The target is a cupin from Alphaproteobacteria.

Target sequence: MESLNRRSALVLGVALAPAIGLPQPAAAASMYGPDAGKEILPGIRQVDLGKWPINIATYKTAVATDYVFAPGSGFPDEAMKNDMICQIMEGEIWVKQGDKAYTAKAGHVFACAKDTFEEDKNQSNATAVMRVIDLMPA

Starting nanobody, numbered sequentially along the chain: QLQLVESGGGLVQAGGSMRLSCAASGTYSFDLVGWHRQAPGKQRELVAKIDGDSIYYDDSVKGRFTISRDNTKNTVYLQMNSLKVEDTAVYYCAAGFKRSSTFSYWGQGTQVTVSS

Folding the sequences together gives this model.
């Protein structure tokens, strides 16, 4: 019986121990390495993606940010500064908005209204990434 | 557990100066930091804040108080000059995140007493 540990070592040593003609199994690539962004809470890094003017209804500025959640990290229940469009880019995040709570998985899109409360937690064993687009009147 | 601890308060004569310090546990960076104060029998009020690149001062302290931060020490300061008796209050350090309209973390407070 071939040892899974030898194959796992080949996967972990992906650059150094290729099998003949076979693609190396890749560890799931995280969007961000450990040095990206600035840590704003234990286990949460903020990656600023940009700011640009928009002319959409009353919104004048959009700001995009990725929040990188280590396993077990989360934002406390707090009021949102702006109207926001959010998407889970990697992993999954438990989200509570008022009385509703659910686990949002990668690809899921949701919205937050200014001044409403939201709590977010990475309850998984993997890194999660949530992209937030703030929609600002100025 | 993230904690904010104020220091530097005490008794000072009117016209004097005092610097408050607020140390955050860990090495975390906040986009929103500020100082509030609460006089006896009054509501807590914002004194000064740093919000990203913007700085705000309440009109009652503008020109006399200066908020600053030292990210290498993870510390926020309030320099208070030309102190008045009406500046007597408990001063609280507070911090919050880019996404929040509220300060999510608060210190225990430090008493500042200005005597005439």
């Amino acid at each position: 019986m071939e040892s899974l540990n030898r194959r796992s070592a080949l996967v972990l040593g992906v650059a150094l121990a290729p099998a003949i003609g076979l693609p190396q199994p890749a560890a799931a690539a995280s969007m961000y390495g450990p040095d990206a962004g600035k840590e704003i809470l234990p286990g949460i890094r903020q990656v600023d993606l940009g700011k640009w003017p928009i002319n959409i209804a009353t919104y004048k500025t959009a700001v995009a940010t990725d929040y990188v959640f280590a396993p077990g990290s989360g934002f406390p229940d707090e009021a949102m500064k702006n109207d926001m469009i959010c998407q889970i880019m990697e992993g999954e995040i438990w989200v509570k908005q008022g009385d509703k709570a659910y686990t949002a998985k990668a690809g899921h899109v949701f919205a937050c209204a200014k001044d409403t409360f939201e709590e977010d937690k990475n309850q998984s064993n993997a890194t999660a990434v949530m992209r937030v687009i703030d929609l600002m009147p100025a | 557990q993230l904690q904010l601890v104020e220091s530097g308060g005490g008794l000072v004569q009117a016209g004097g100066s005092m610097r408050l310090s607020c140390a955050a546990s860990g090495t975390y960076s906040f986009d929103l930091v500020g100082w509030h104060r609460q006089a006896p029998g009054k509501q807590r009020e914002l004194v000064a804040k740093i919000d990203g690149d913007s700085i705000y001062y309440d009109d009652s302290v503008k020109g006399r108080f200066t908020i600053s931060r030292d990210n290498t020490k993870n510390t926020v300061y309030l320099q208070m000059n030309s102190l008045k008796v009406e500046d007597t209050a408990v001063y609280y350090c507070a911090a919050g995140f880019k996404r929040s309209s509220t300060f999510s973390y608060w210190g225990q407070g430090t008493q500042v007493t200005v005597s005439s």

All structures and effects on binding here are computed, so they are plausible estimates rather than measurements.

## Lys98Ser

The first mutant, Lys98Ser in the nanobody's CDR3, is expected to be a weaker binder than the starting design. The lysine forms a salt bridge with the target's Asp48, hydrogen-bonds to Thr65 and rests against Gln46. Serine is probably too short to reach these partners, though the mutant's placement is too uncertain to tell. The starting design remains the current lead.

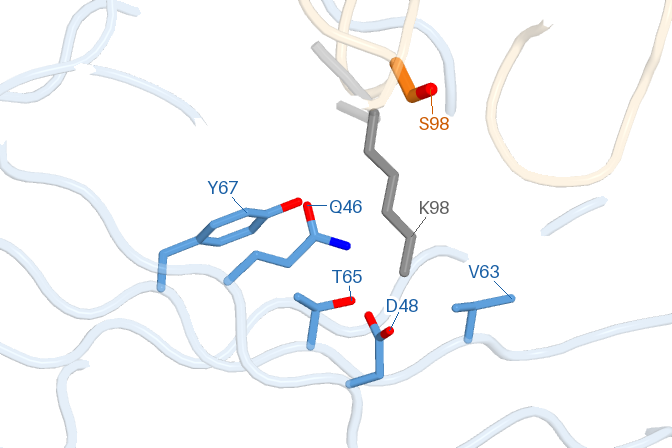
Lys98Ser, with the old side chain in gray, the new one in orange, and target residues including Gln46, Asp48 and Thr65 in blue. The close-ups each come from a single predicted structure, whose polar contacts are dashed; the text follows the consensus of the predictions, so the two can differ.

## Phe97Leu

One position earlier, Phe97Leu comes out ahead in the prediction and becomes the current lead. Phenylalanine lies against the target's Ile40 and Leu41; leucine keeps both contacts and adds Phe75. The smaller, branched side chain may fit this hydrophobic patch better, enough to outweigh a lost backbone hydrogen bond between binder Ser101 and target Ala79.

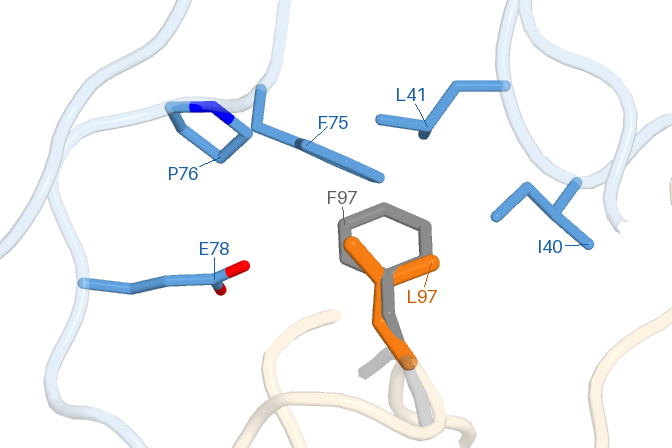
Phe97Leu beside target Ile40, Leu41 and Phe75.

## Tyr28Lys and Arg99His

Combining Tyr28Lys in CDR1 with Arg99His in CDR3 gives a mutant that ranks far lower. In the current lead, Tyr28 covers the target from Glu39 to Pro42. Arg99 lies against target Phe75 and Met80, forms salt bridges with Glu78 and Asp120, and hydrogen-bonds to the backbone of Pro76 and Glu118. The mutant cannot be placed reliably, and either edit could be responsible.

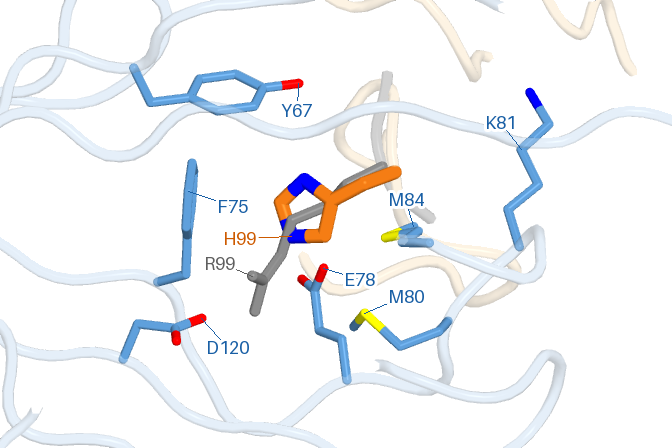
Arg99His among target Phe75, Glu78, Met80 and Asp120.

## Tyr28Phe

Tyr28Phe ranks about level with the current lead and is not kept. Without its hydroxyl, the ring only grazes target Ile40, and the salt bridge from binder Asp31 to target Lys38 is among several other contacts lost. Meanwhile, binder Thr27 and Ser29 settle against target Glu39 and Ile40, respectively, so the loop may be trading one set of contacts for a comparable one.

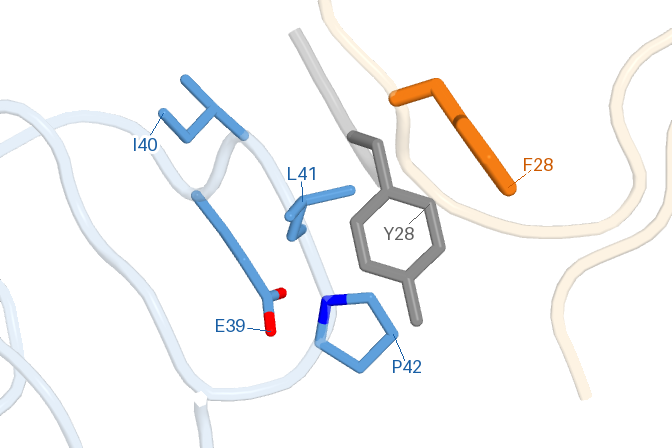
Tyr28Phe alongside target Glu39, Ile40, Leu41 and Pro42.

## Arg99His and Tyr105Met

With Arg99His and Tyr105Met together, the nanobody falls far behind in the prediction. It gives up the arginine that pairs with the target's acidic residues and the aromatic ring that meets target Leu41, and no dependable arrangement emerges. Histidine, shorter and mostly neutral, is the natural suspect because both mutants carrying it fare badly, but neither tests it alone.

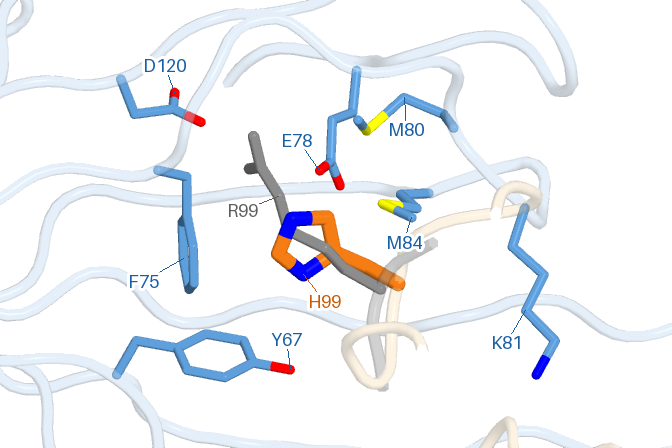
Arg99His with target Phe75, Glu78, Lys81 and Asp120.

## Tyr28Ile and Leu97Phe

This mutant pairs Tyr28Ile with the reversion Leu97Phe, and it ranks lower. Isoleucine retains the target's Ile40 and Pro42 but lets go of Glu39 and Leu41, while the restored phenylalanine loses target Phe75. The earlier single edit favored leucine at 97, so the reversion plausibly explains some of the drop. The isoleucine's share is unknown.

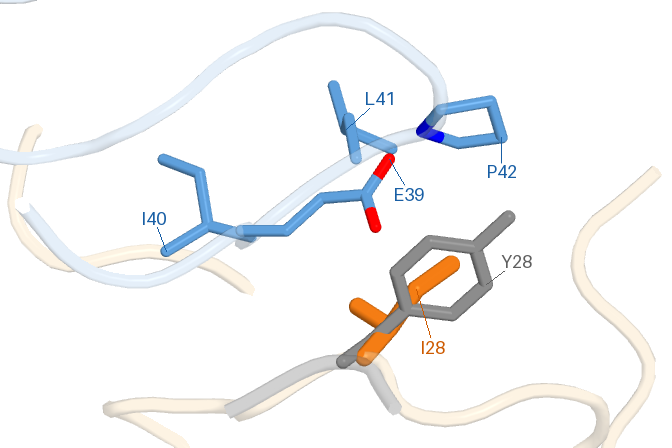
Tyr28Ile next to the target stretch from Glu39 to Pro42.

## Asp31Trp

Asp31Trp, in CDR1, is expected to give a weaker binder. The aspartate forms a salt bridge with target Lys38 and a hydrogen bond with Gln46, although it sits near the similarly charged Asp48. Tryptophan keeps none of this and merely brushes target Lys81. Losing the polar contacts seems to cost more than relieving the repulsion saves.

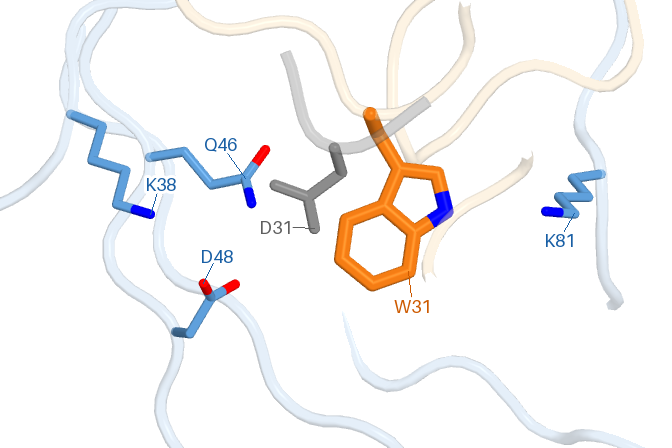
Asp31Trp with target Lys38, Gln46, Asp48 and Lys81.

## Lys98Ser and Ser104His

Lys98Ser combined with Ser104His ranks higher, and both edits join Leu97 in the current lead. Position 98 leaves the target's Gln46, Asp48 and Thr65 and instead hydrogen-bonds to target Lys81. At 104, serine has only a glancing contact with target Glu78, whereas histidine hydrogen-bonds to it and leans on Pro76.

Elsewhere, binder Phe30 gains target Ile40 and binder Asp53 forms a salt bridge with target Lys51, while the binder's Tyr28 and Arg99 shed some contacts. It is tempting to credit the histidine, since Lys98Ser alone ranks lower. That mutant still has Phe97, however, so the gain can only be assigned to the pair in this background.

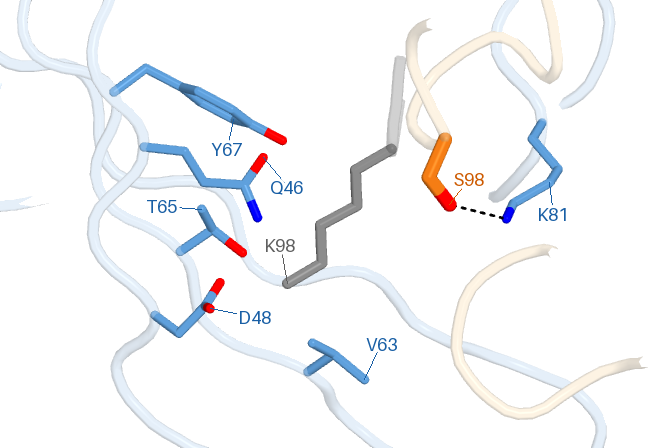
Lys98Ser with target Gln46, Asp48, Thr65 and Lys81.

## Ser100Glu

The Ser100Glu mutant is expected to be a much weaker binder than the new lead. The serine sits against target Glu78 and hydrogen-bonds to it. Glutamate would bring extra bulk and a negative charge right beside that carboxylate. Repulsion is therefore a reasonable explanation, though the modelled complex is too uncertain to confirm it.

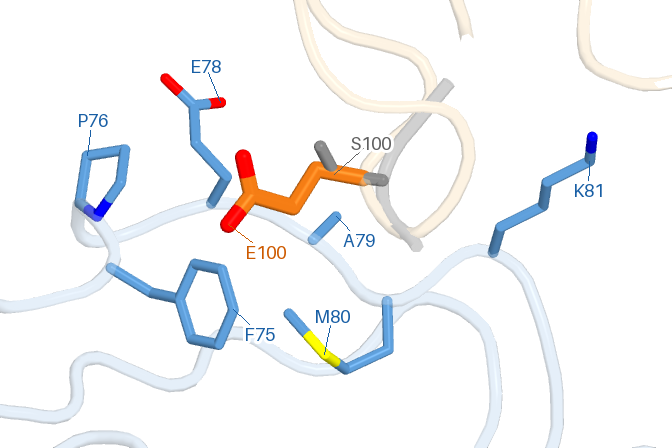
Ser100Glu near target Glu78, Ala79 and Met80.

## Arg99Ala

Arg99Ala comes out far behind in the prediction. In the current lead, the arginine runs along target Phe75 and Met80, makes a backbone hydrogen bond with Lys81, and forms salt bridges with Glu118 and Asp120. With alanine, the nanobody has no well-defined position on the target. This edit isolates residue 99 and suggests that its long, positively charged side chain anchors the interface.

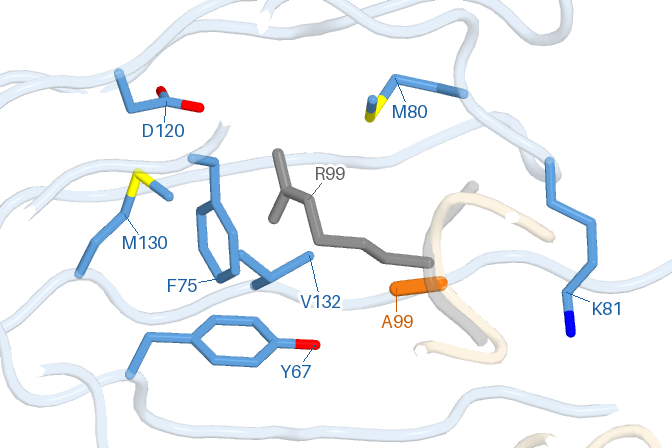
Arg99Ala, with the mutant laid onto the earlier design's pose, near target Phe75, Met80, Lys81 and Asp120.

## Ser98Arg

Ser98Arg ranks far lower than the current lead. Arginine abandons the serine's hydrogen bonds to target Lys81 and takes up Asp48 and Thr65, much as the original lysine does. In CDR1, Phe30 loses target Ile40 and Asp31 loses target Gln46. Recovering a salt bridge evidently guarantees nothing, but these contacts do not fully explain so large a drop.

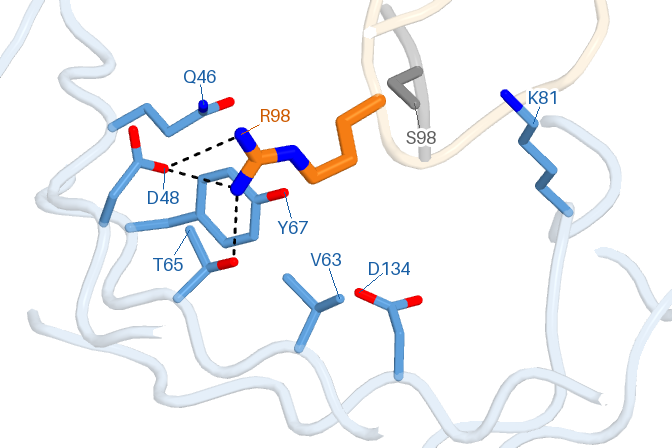
Ser98Arg with target Asp48, Thr65 and Lys81.

## Asp51Ile and His104Tyr

Asp51Ile in CDR2, together with His104Tyr, is expected to make a much weaker binder. Isoleucine cannot reproduce the aspartate's salt bridge to target Lys81, and the larger tyrosine may not fit where histidine meets target Pro76 and Glu78. The mutant's geometry is unreliable, and the two effects cannot be separated.

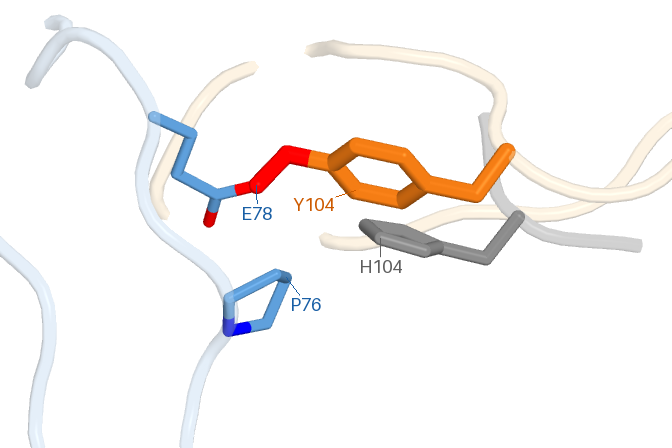
His104Tyr beside target Pro76 and Glu78.

## Tyr105Val

The prediction puts Tyr105Val behind the current lead. Tyrosine rests on target Leu41, whereas valine makes no consistent contact with the target, presumably for lack of reach. The changes extend to CDR1: Tyr28 gains target Pro42, but both it and Phe30 lose Ile40, and Asp31 loses its salt bridge. The ring at 105 may help seat that loop.

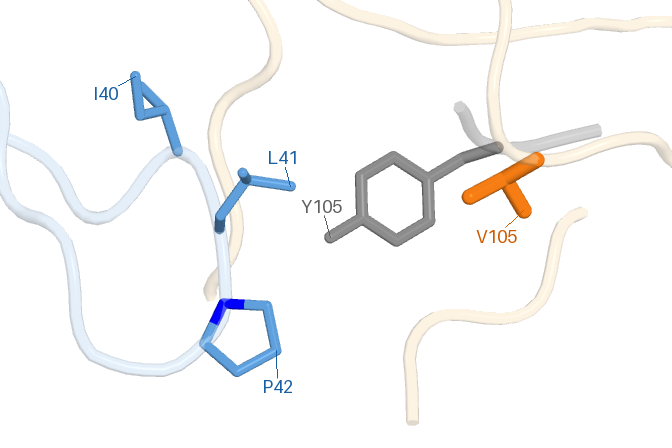
Tyr105Val with target Ile40, Leu41 and Pro42.

## Asp31Gln

With Asp31Gln, the nanobody ranks far lower. The neutral amide gives up the salt bridge to target Lys38 and only skims Gln46, while binder Tyr28 slips off target Ile40. Taken with the tryptophan mutant, this suggests that a short acidic side chain suits the site despite the target's nearby Asp48.

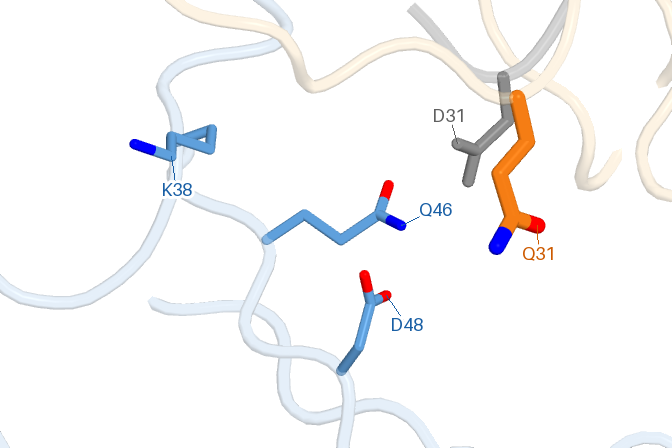
Asp31Gln among target Lys38, Gln46 and Asp48.

## Tyr28Phe and Ser101Asn

Tyr28Phe plus Ser101Asn comes out roughly even in the prediction, so the current lead stands. Phenylalanine keeps target Glu39 but loses Ile40 and Leu41, and asparagine, like serine, makes only marginal contact with target Lys81. Once again, reduced packing at position 28 comes without an evident penalty.

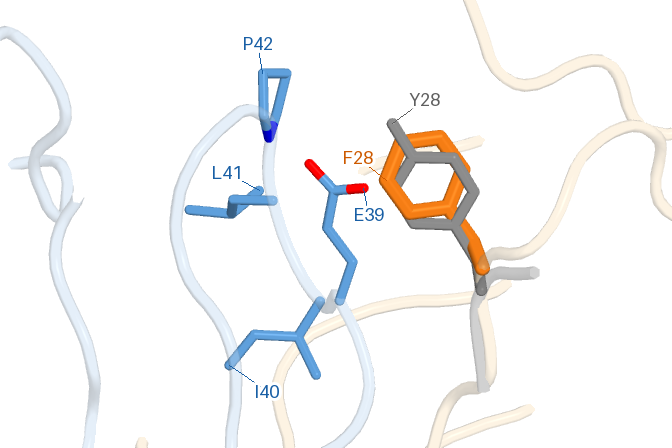
Tyr28Phe with target Glu39, Ile40, Leu41 and Pro42.

## What the target wants

The best design overall carries Phe97Leu, Lys98Ser and Ser104His. It ranks far higher than the starting nanobody, and its interface is predicted with moderate confidence.

Final sequence: QLQLVESGGGLVQAGGSMRLSCAASGTYSFDLVGWHRQAPGKQRELVAKIDGDSIYYDDSVKGRFTISRDNTKNTVYLQMNSLKVEDTAVYYCAAGLSRSSTFHYWGQGTQVTVSS

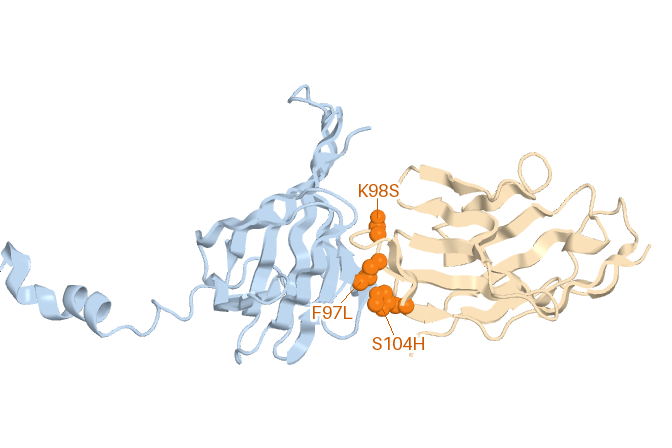
The whole final complex, with the target in pale blue, the binder in pale orange and the side chains that differ from the start as orange spheres.

The predictions favor a CDR3 built around Arg99, whose length and charge let it lie along target Phe75 and Met80 and reach Glu118 and Asp120. Against the target's hydrophobic Ile40, Leu41 and Phe75, they prefer leucine to phenylalanine at 97, with a tyrosine at 105 to reach Leu41. Alongside Leu97, they favor Ser98 and His104 as a pair, offering hydrogen bonds to target Lys81 and Glu78, and a small, neutral serine at 100.

Outside CDR3, the clearest preference is for Asp31 opposite target Lys38. Binder Asp51 and Asp53 also pair with target lysines, though neither is tested alone. Position 28 accepts either tyrosine or phenylalanine, and 101 appears to tolerate asparagine.

The predictions argue against shortening Arg99, placing glutamate at 100 beside target Glu78, replacing Asp31 with a larger neutral residue, shrinking Tyr105 to valine, or putting arginine at 98 in the final loop.